# Design review: a minibinder for a VapC toxin

The target was a type II toxin-antitoxin system VapC family toxin from Cyanophyceae.

Target sequence: MRGLDTNVLARYLVQDDPVQGERASQLIEEMAASGTACFINNIVLCELVWVLKSAYAYKKEDIISILDRLLNSSQFEFESKEAAKWALEEYQKSKADFSDCLLAKHNQNQGCSETISFDKGVRRVEGFRVL

Starting binder sequence: DDEELRERLRGYSEAKLARVARRLVREMRIDHAAANVLVDQLEAGRKLTDAQILFLFRMIARYYASSDEFLARLDEVLAE

Predicted starting complex, target first:
């Protein structure tokens, strides 16, 4: 099992750079052929959302579609797959950022009774307590 | 290989090439996350770059038994 950095994952998904895109695709396909999973941690997943927004100007609905395809692909393993899927649904139906949704759910799955924040923007996301 | 593919695609509009690529990805039921992401964007009305279109055709080509079979099918669909 090998971890992917955000730049490799972004080049693979967007395919805007033919050299790096091809290199990323070859790696991921070789790993799939050998039965080796590509690992995506929560840091990379949240950074990917930011990169898609700010570097590639994707809209929220595009990012949701991309994450859905990624999370349902057998080529990838995730640090917290169920939490990421839940966070994607919450992201789709709320104004909270994807990373906030993932933070609260991942912490809950790790045994936290709540996640504490000063950010009033997360007050409606399940699992947060705003001070 | 890439050069021959690029030559076959020369002279067609982005809209035509994108439509052909989308058709072939869906017909062949290609199970590739990046290819399906790009086709989803086409179906949502986004325009793809030349690099993205070329990637789709390279990915499609891998699903044929030979380069000759792919190019024959490509020529056929482009002529429609």
């Amino acid at each position: 099992m090998r971890g992917l950095d955000t730049n490799v994952l972004a080049r693979y998904l967007v395919q805007d750079d033919p050299v790096q895109g091809e290199r990323a695709s070859q790696l991921i396909e070789e790993m799939a052929a050998s039965g080796t999973a590509c690992f995506i941690n929560n840091i990379v997943l949240c950074e990917l959302v930011w990169v898609l927004k700010s570097a590639y100007a994707y809209k929220k609905e595009d990012i949701i579609s991309i994450l859905d395809r990624l999370l349902n692909s057998s080529q990838f393993e995730f640090e917290s797959k169920e939490a990421a899927k839940w966070a994607l649904e919450e992201y789709q139906k709320s104004k909270a950022d994807f990373s906030d949704c993932l933070l609260a759910k991942h912490n809950q799955n790790q045994g936290c009774s709540e996640t504490i924040s000063f950010d009033k923007g997360v007050r409606r996301v399940e699992g947060f307590r705003v001070l | 290989d890439d050069e021959e593919l690029r030559e076959r695609l020369r002279g067609y509009s982005e809209a035509k090439l994108a439509r052909v690529a989308r058709r072939l990805v869906r017909e062949m039921r290609i199970d590739h996350a990046a290819a399906n992401v790009l086709v989803d964007q086409l179906e949502a009305g986004r325009k793809l770059t030349d690099a993205q279109i070329l990637f789709l055709f390279r990915m499609i080509a891998r699903y044929y038994a030979s380069s000759d079979e792919f190019l024959a099918r490509l020529d056929e669909v482009l002529a429609e």

All structures and binding outcomes here were predicted by a model, and none was measured in an assay.

## Around the target's Val14, Tyr12 and Tyr58

Round 1 swapped the binder's Gln52 to Leu in helix 4, where the glutamine hydrogen-bonded to the backbone of the target's Val14. The variant was predicted to be a worse binder than the starting design, which remained the reference. The model could not place it on the target with confidence. Leucine cannot make that hydrogen bond, which probably helped position the helix.

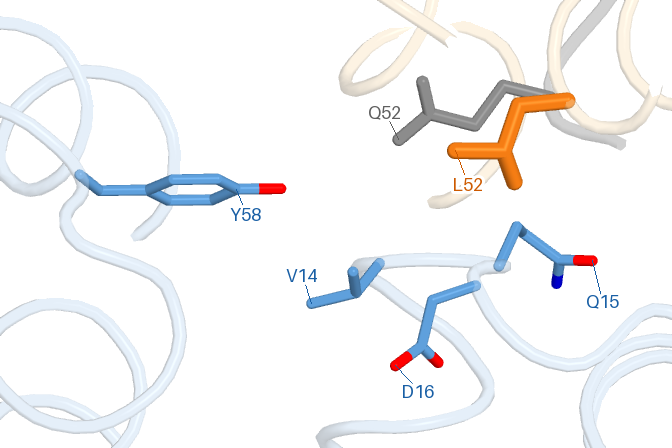
Gln52 to Leu, with the old side chain in gray, the new one in orange and the target's Val14, Gln15, Asp16 and Tyr58 in blue. Only one of the repeated predictions is pictured each time, with dashes for its possible hydrogen bonds; the text goes by what most predictions agree on, which may be fewer bonds.

Round 2 changed Ala33 to Val in helix 3. The alanine only grazed the target's Tyr12, Ser73, Gln75 and Phe76. The predicted effect was stronger binding, and the variant became the reference. Valine settled against Tyr12 and Phe76, suggesting that it filled hydrophobic space alanine had left empty. Two like-charge pairings also disappeared, between the binder's Asp2 and Arg26 and the target's Glu22 and Arg69, respectively.

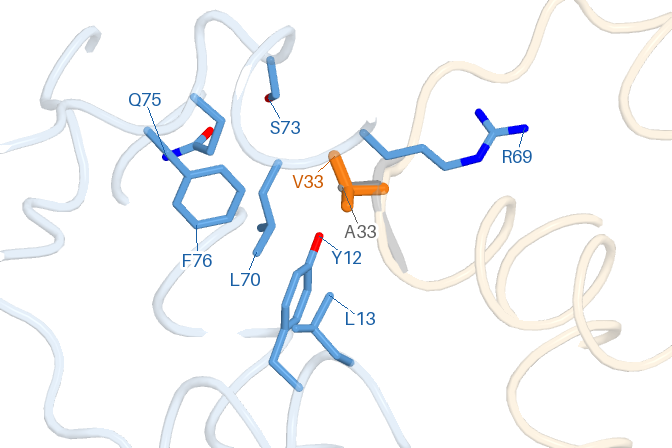
Ala33 to Val, shown with target residues including Tyr12, Leu70 and Phe76.

Round 3 tried Gln41 to Tyr, further along helix 3, where the glutamine rested against the target's Asp62. Predicted binding was equivalent to that of the reference, which stayed in place. The ring touched both Tyr58 and Asp62 of the target, so there seemed to be room for it, though the added contact brought no advantage.

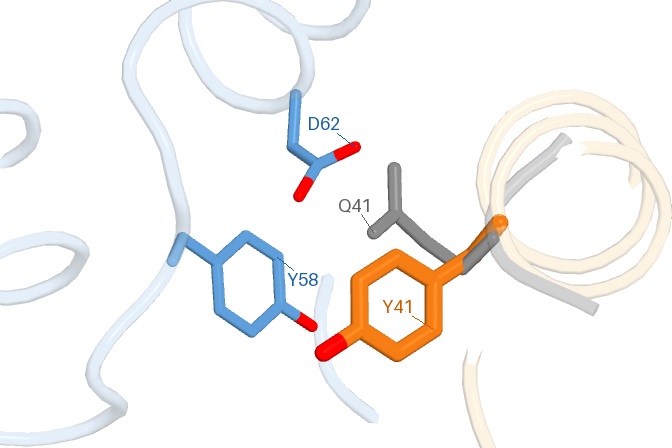
Gln41 to Tyr beside the target's Tyr58 and Asp62.

## Around the target's Glu22, Arg69 and Glu29

In round 4, the swap was Arg58 to His in helix 4, at a residue that formed a salt bridge with the target's Glu22. Modelled binding held steady, and the swap was not kept. Histidine made no lasting contact with the target, implying that the bridge had contributed little.

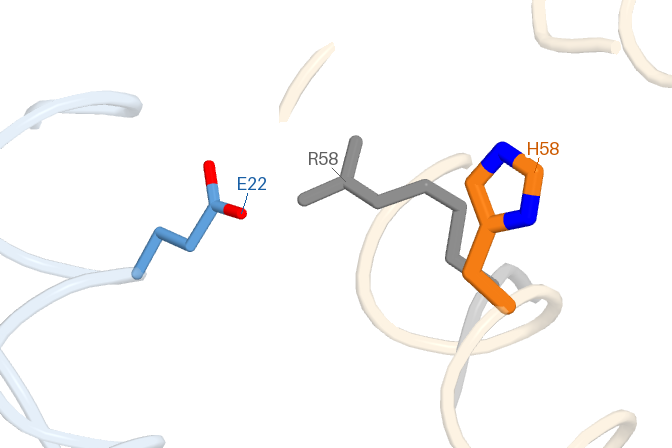
Arg58 to His near the target's Glu22.

Round 5 changed Asp40 to Lys in helix 3. The aspartate hydrogen-bonded to the target's Ser65 and formed a salt bridge with its Arg69. Carrying lysine, the binder was predicted to bind far worse than the reference, and the swap was dropped. No reliable bound arrangement emerged. Reversing the charge presumably replaced attraction to Arg69 with repulsion.

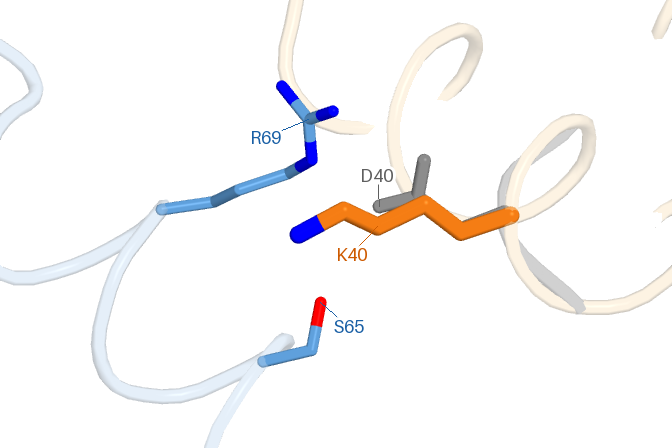
Asp40 to Lys, with the variant laid onto the reference's pose beside the target's Ser65 and Arg69.

Round 6 tested Arg62 to Tyr in helix 4, where the arginine paired with the target's Glu29. The computed verdict was essentially no change, so arginine stayed. Tyrosine found no consistent partner on the target. This second salt bridge from helix 4 also appeared dispensable.

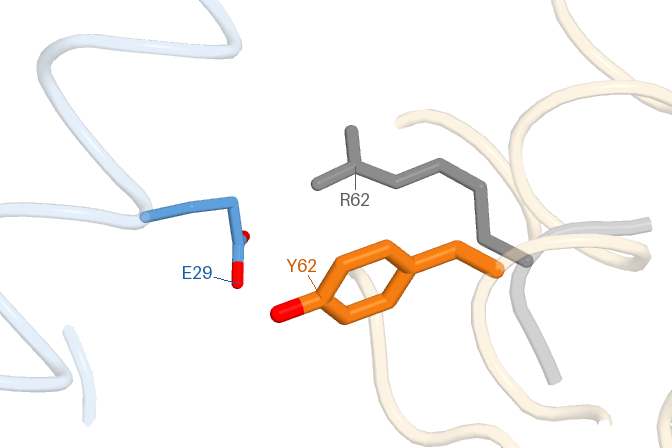
Arg62 to Tyr near the target's Glu29.

Round 7 swapped His32 to Ser in the loop before helix 3. The histidine lay against the target's Tyr12 and hydrogen-bonded to its Glu29. This variant was predicted to be a better binder and became the reference. Serine preserved the bond to Glu29, while the binder's Val33 gained contact with the target's Leu70 and a backbone hydrogen bond to Gln75. The binder's Met59 also reached Glu29, although Arg62 lost its bridge there. The smaller side chain may have let the start of helix 3 sit more snugly.

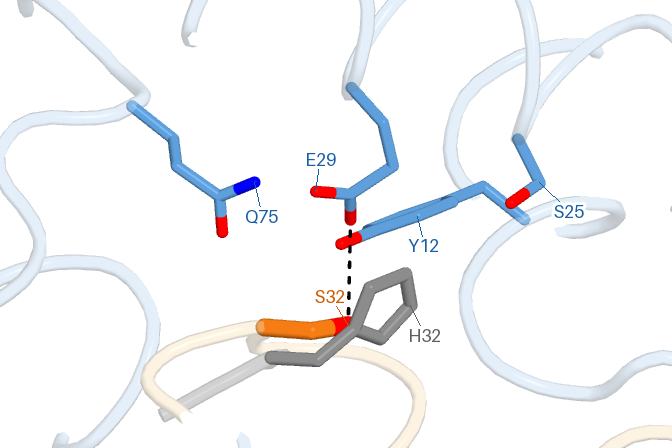
His32 to Ser with the target's Tyr12, Ser25, Glu29 and Gln75.

## Facing the target's Tyr58 and Ser65

Round 8 tried Gln41 to Trp, with the binder's glutamine now lying against the target's Tyr58. The expected effect was much weaker binding, and the reference was retained. Tryptophan touched the target's Tyr58, Asp62 and Ile66, but the binder's Leu38 lost contact with the target's Gln15. Since tyrosine had been tolerated, the larger double ring may have exceeded the available space and shifted helix 3.

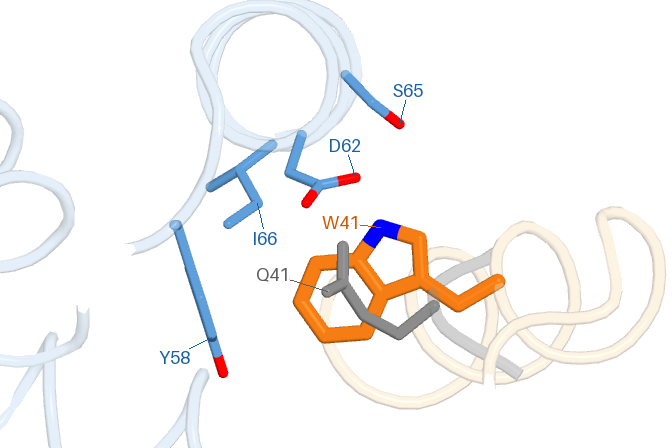
Gln41 to Trp among the target's Tyr58, Asp62, Ser65 and Ile66.

Round 9 changed Asp40 to Glu. The aspartate hydrogen-bonded to the target's Ser65, and both leaned on and formed a salt bridge with Arg69. Against the reference, predicted binding was weaker, so aspartate stayed. Glutamate made all the same interactions, leaving the decline unexplained by contacts alone. Its extra methylene may have made the geometry less comfortable.

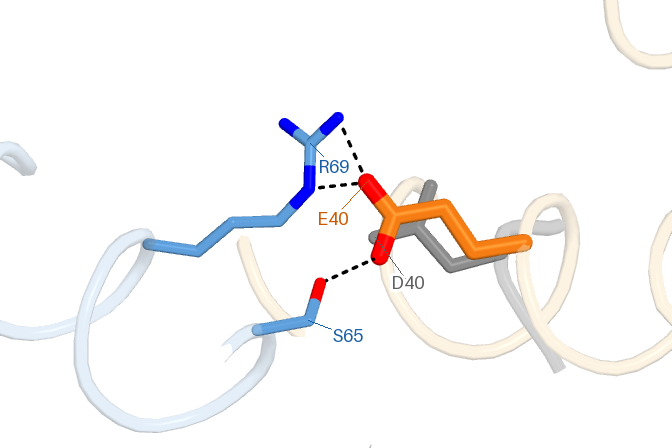
Asp40 to Glu beside the target's Ser65 and Arg69.

## Helix 4 against the target's Glu29

Round 10 swapped Met59 to Glu, where the binder's methionine rested on the target's Glu29. With this swap, modelled binding held steady, and the reference was unchanged. The new carboxylate sat near the like charge of Glu29, and the binder's Ser32 and Val33 lost their hydrogen bonds to the target. Possibly in compensation, its Arg62 regained the bridge to Glu29 and its Asn36 hydrogen-bonded to the target's Arg69.

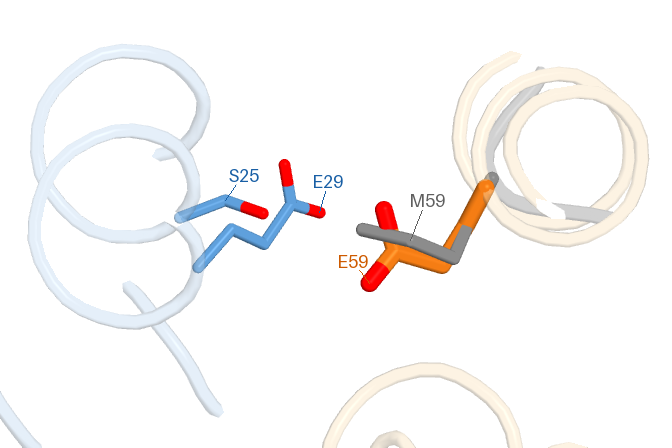
Met59 to Glu near the target's Ser25 and Glu29.

Round 11 swapped the same methionine, still resting on the target's Glu29, from Met59 to Phe. Carrying phenylalanine, the binder was predicted to bind better, and it became the reference. The ring also lay against Glu29, with no new partners to explain the gain. A broad, rigid side chain may have covered that surface better than flexible methionine or glutamate.

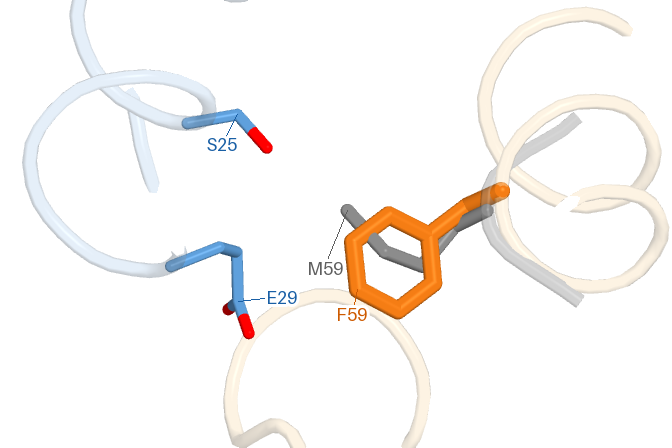
Met59 to Phe near the target's Ser25 and Glu29.

## Helix 3 and the loop that follows it

Round 12 tested Asp40 to Val, at the aspartate bonded to the target's Ser65 and Arg69. The computed verdict was a large impairment, and the swap was discarded. Valine only brushed those two residues. Like lysine, it lacked the carboxylate that apparently tied them to the binder.

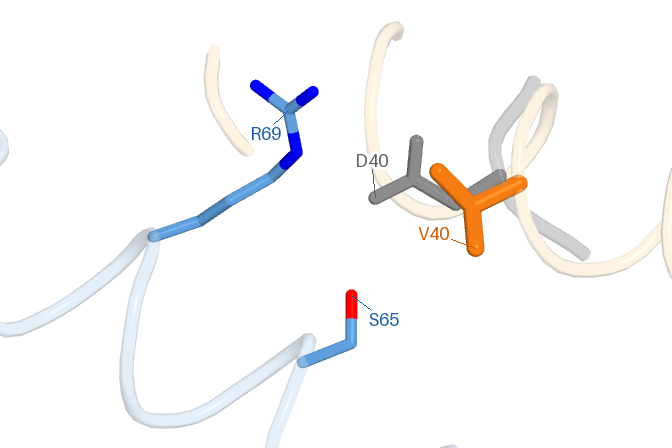
Asp40 to Val beside the target's Ser65 and Arg69.

Round 13 changed Arg46 to Phe in the loop after helix 3. The arginine hydrogen-bonded to the backbone of the target's Tyr56 and lay along Tyr58. The variant was predicted to be a far worse binder and was not kept. Phenylalanine touched the target's Asp62 instead, while the binder's Asp40 lost its bond to Ser65 and Gln41 left Tyr58. A nonpolar ring probably suited this acidic neighborhood poorly and unsettled the adjoining helix.

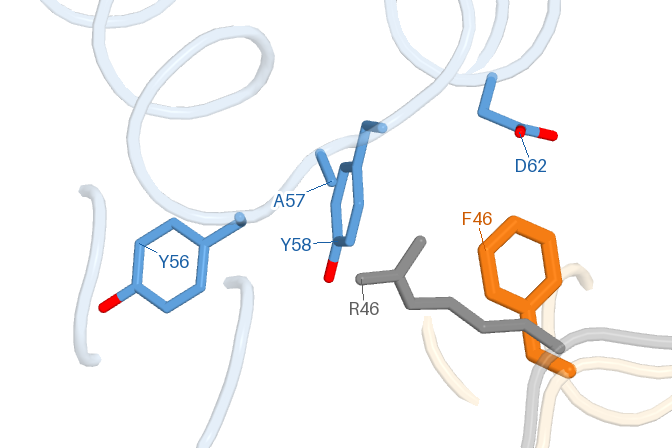
Arg46 to Phe with the target's Tyr56, Ala57, Tyr58 and Asp62.

Round 14 tried Asp40 to Glu in the reference that now carried Phe59, with aspartate still engaging the target's Ser65 and Arg69. The predicted effect was weaker binding, and aspartate was retained. Glutamate kept the hydrogen bond and salt bridge and also rested against Arg69. The repeated result suggested that length mattered here as well as charge.

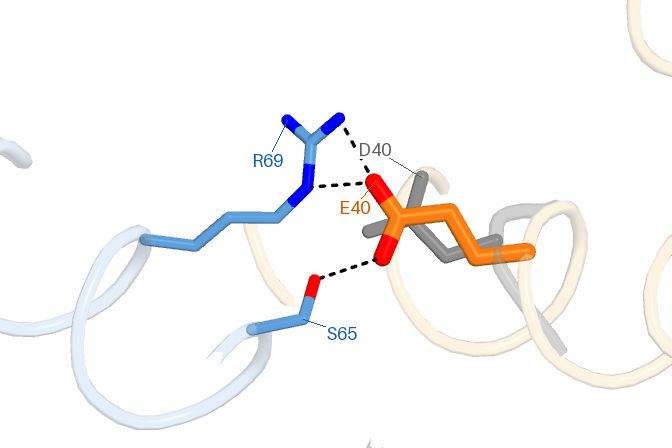
Asp40 to Glu with the target's Ser65 and Arg69.

Round 15 swapped Val37 to Thr in helix 3, where valine nestled against the target's Ile66 and Arg69. Compared with the reference, binding was computed to be weaker, so valine stayed. Threonine held on to Ile66 but lost Arg69. The two residues are similar in shape, so the loss probably came from putting a hydroxyl where a methyl had met nonpolar surface.

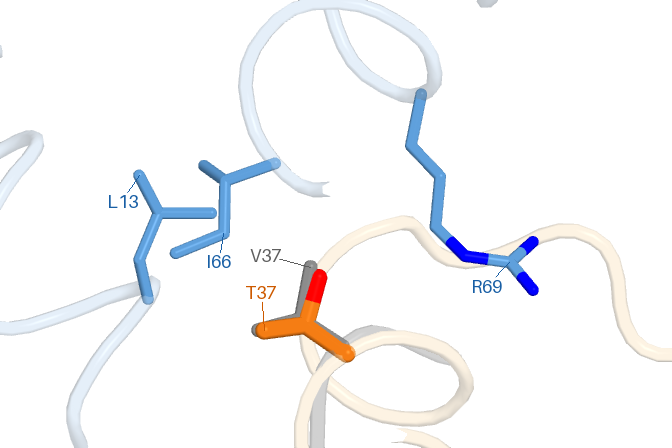
Val37 to Thr among the target's Leu13, Ile66 and Arg69.

Round 16 changed Gln41 to Glu. The glutamine both touched and hydrogen-bonded to the target's Tyr58. When glutamate was introduced, predicted binding declined, and the swap was dropped. Both interactions survived, so the contacts gave no explanation. A negative charge near the target's Asp62 may have been the cost, which would fit the tolerance of neutral tyrosine and the separate size problem of tryptophan.

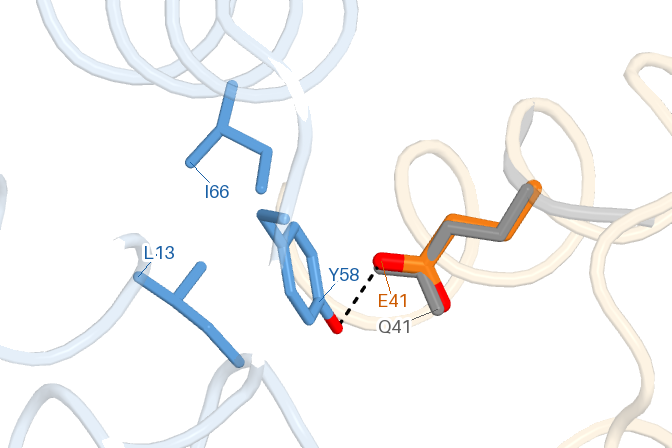
Gln41 to Glu with the target's Leu13, Tyr58 and Ile66.

## The start of helix 3 and neighboring helix 2

Round 17 tested Val33 to Glu. The valine sat against the target's Arg69, Leu70 and Phe76, and its backbone hydrogen-bonded to Gln75. Carrying glutamate, the binder was expected to bind far worse, and the reference stood. Glutamate kept the backbone bond, touched Ser73 and formed a salt bridge with Arg69, but lost Leu70 and Phe76. As with alanine, the hydrophobic patch seemed poorly filled, and the new bridge did not make up for it.

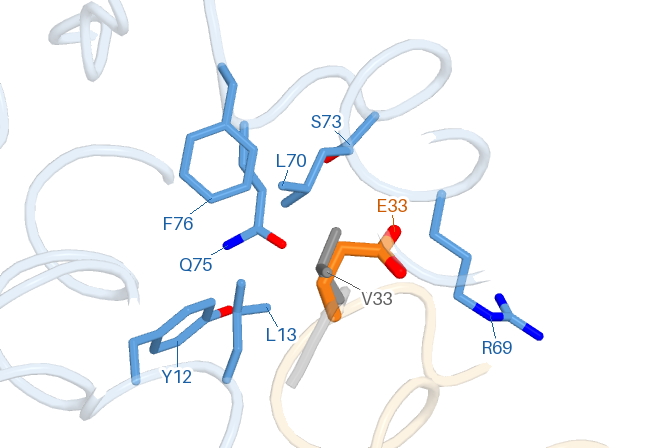
Val33 to Glu with target residues including Arg69, Leu70, Ser73 and Phe76.

Round 18 swapped Val25 to Met in helix 2, at a binder residue with no persistent target contact. The predicted verdict was an improvement, and the variant became the reference. Methionine did not engage the target either. The binder's Arg46, however, traded its contacts with the target's Tyr56 and Tyr58 for salt bridges to Glu61 and Asp62. The effect was presumably indirect, perhaps through the binder's internal packing, but the cause remained uncertain.

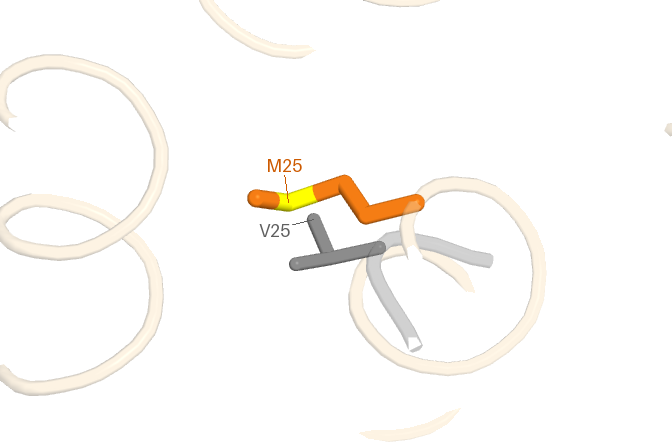
Val25 to Met, with no target residue close enough to be drawn.

## The assembled interface

The best design overall carried Val25 to Met, His32 to Ser, Ala33 to Val and Met59 to Phe. It was predicted to bind far better than the starting design, with a confidently modelled interface.

Final binder sequence: DDEELRERLRGYSEAKLARVARRLMREMRIDSVAANVLVDQLEAGRKLTDAQILFLFRFIARYYASSDEFLARLDEVLAE

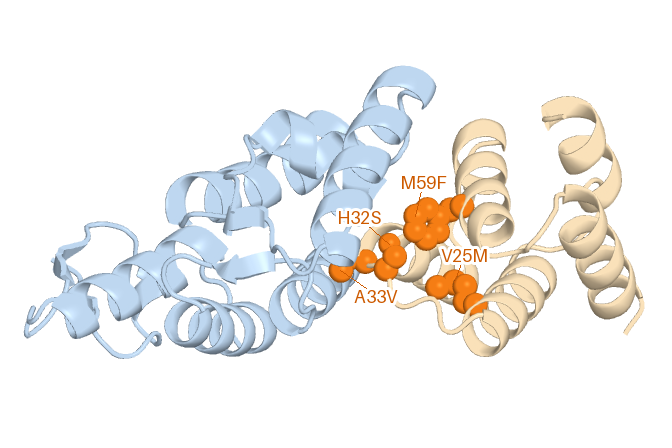
The whole final complex, with the target in pale blue, the binder in pale orange and the side chains that differ from the start as orange spheres.

The predictions placed much of the interface on the binder's helix 3. They favored valine at position 33, against the target's Tyr12, Leu70 and Phe76, and at position 37, against Ile66 and Arg69. At position 40 they favored aspartate, which bonded to the target's Ser65 and Arg69, over every alternative tried. Position 41 accepted neutral glutamine or tyrosine beside the target's Tyr58.

Around that helix, the predictions favored a small polar residue at binder position 32, arginine at 46 near the target's Glu61 and Asp62, and glutamine at 52 for the backbone of its Val14. They also preferred phenylalanine at 59, over the target's Glu29, and methionine at 25, away from the contact surface. The binder's Arg58 and Arg62 could each be replaced without a predicted cost.

The predictions argued against an acid at binder position 33 or 41, a hydroxyl at 37, tryptophan at 41, and nonpolar replacements at 46 or 52. At position 40, they disfavored lengthening the acid and, more strongly, removing or reversing its charge.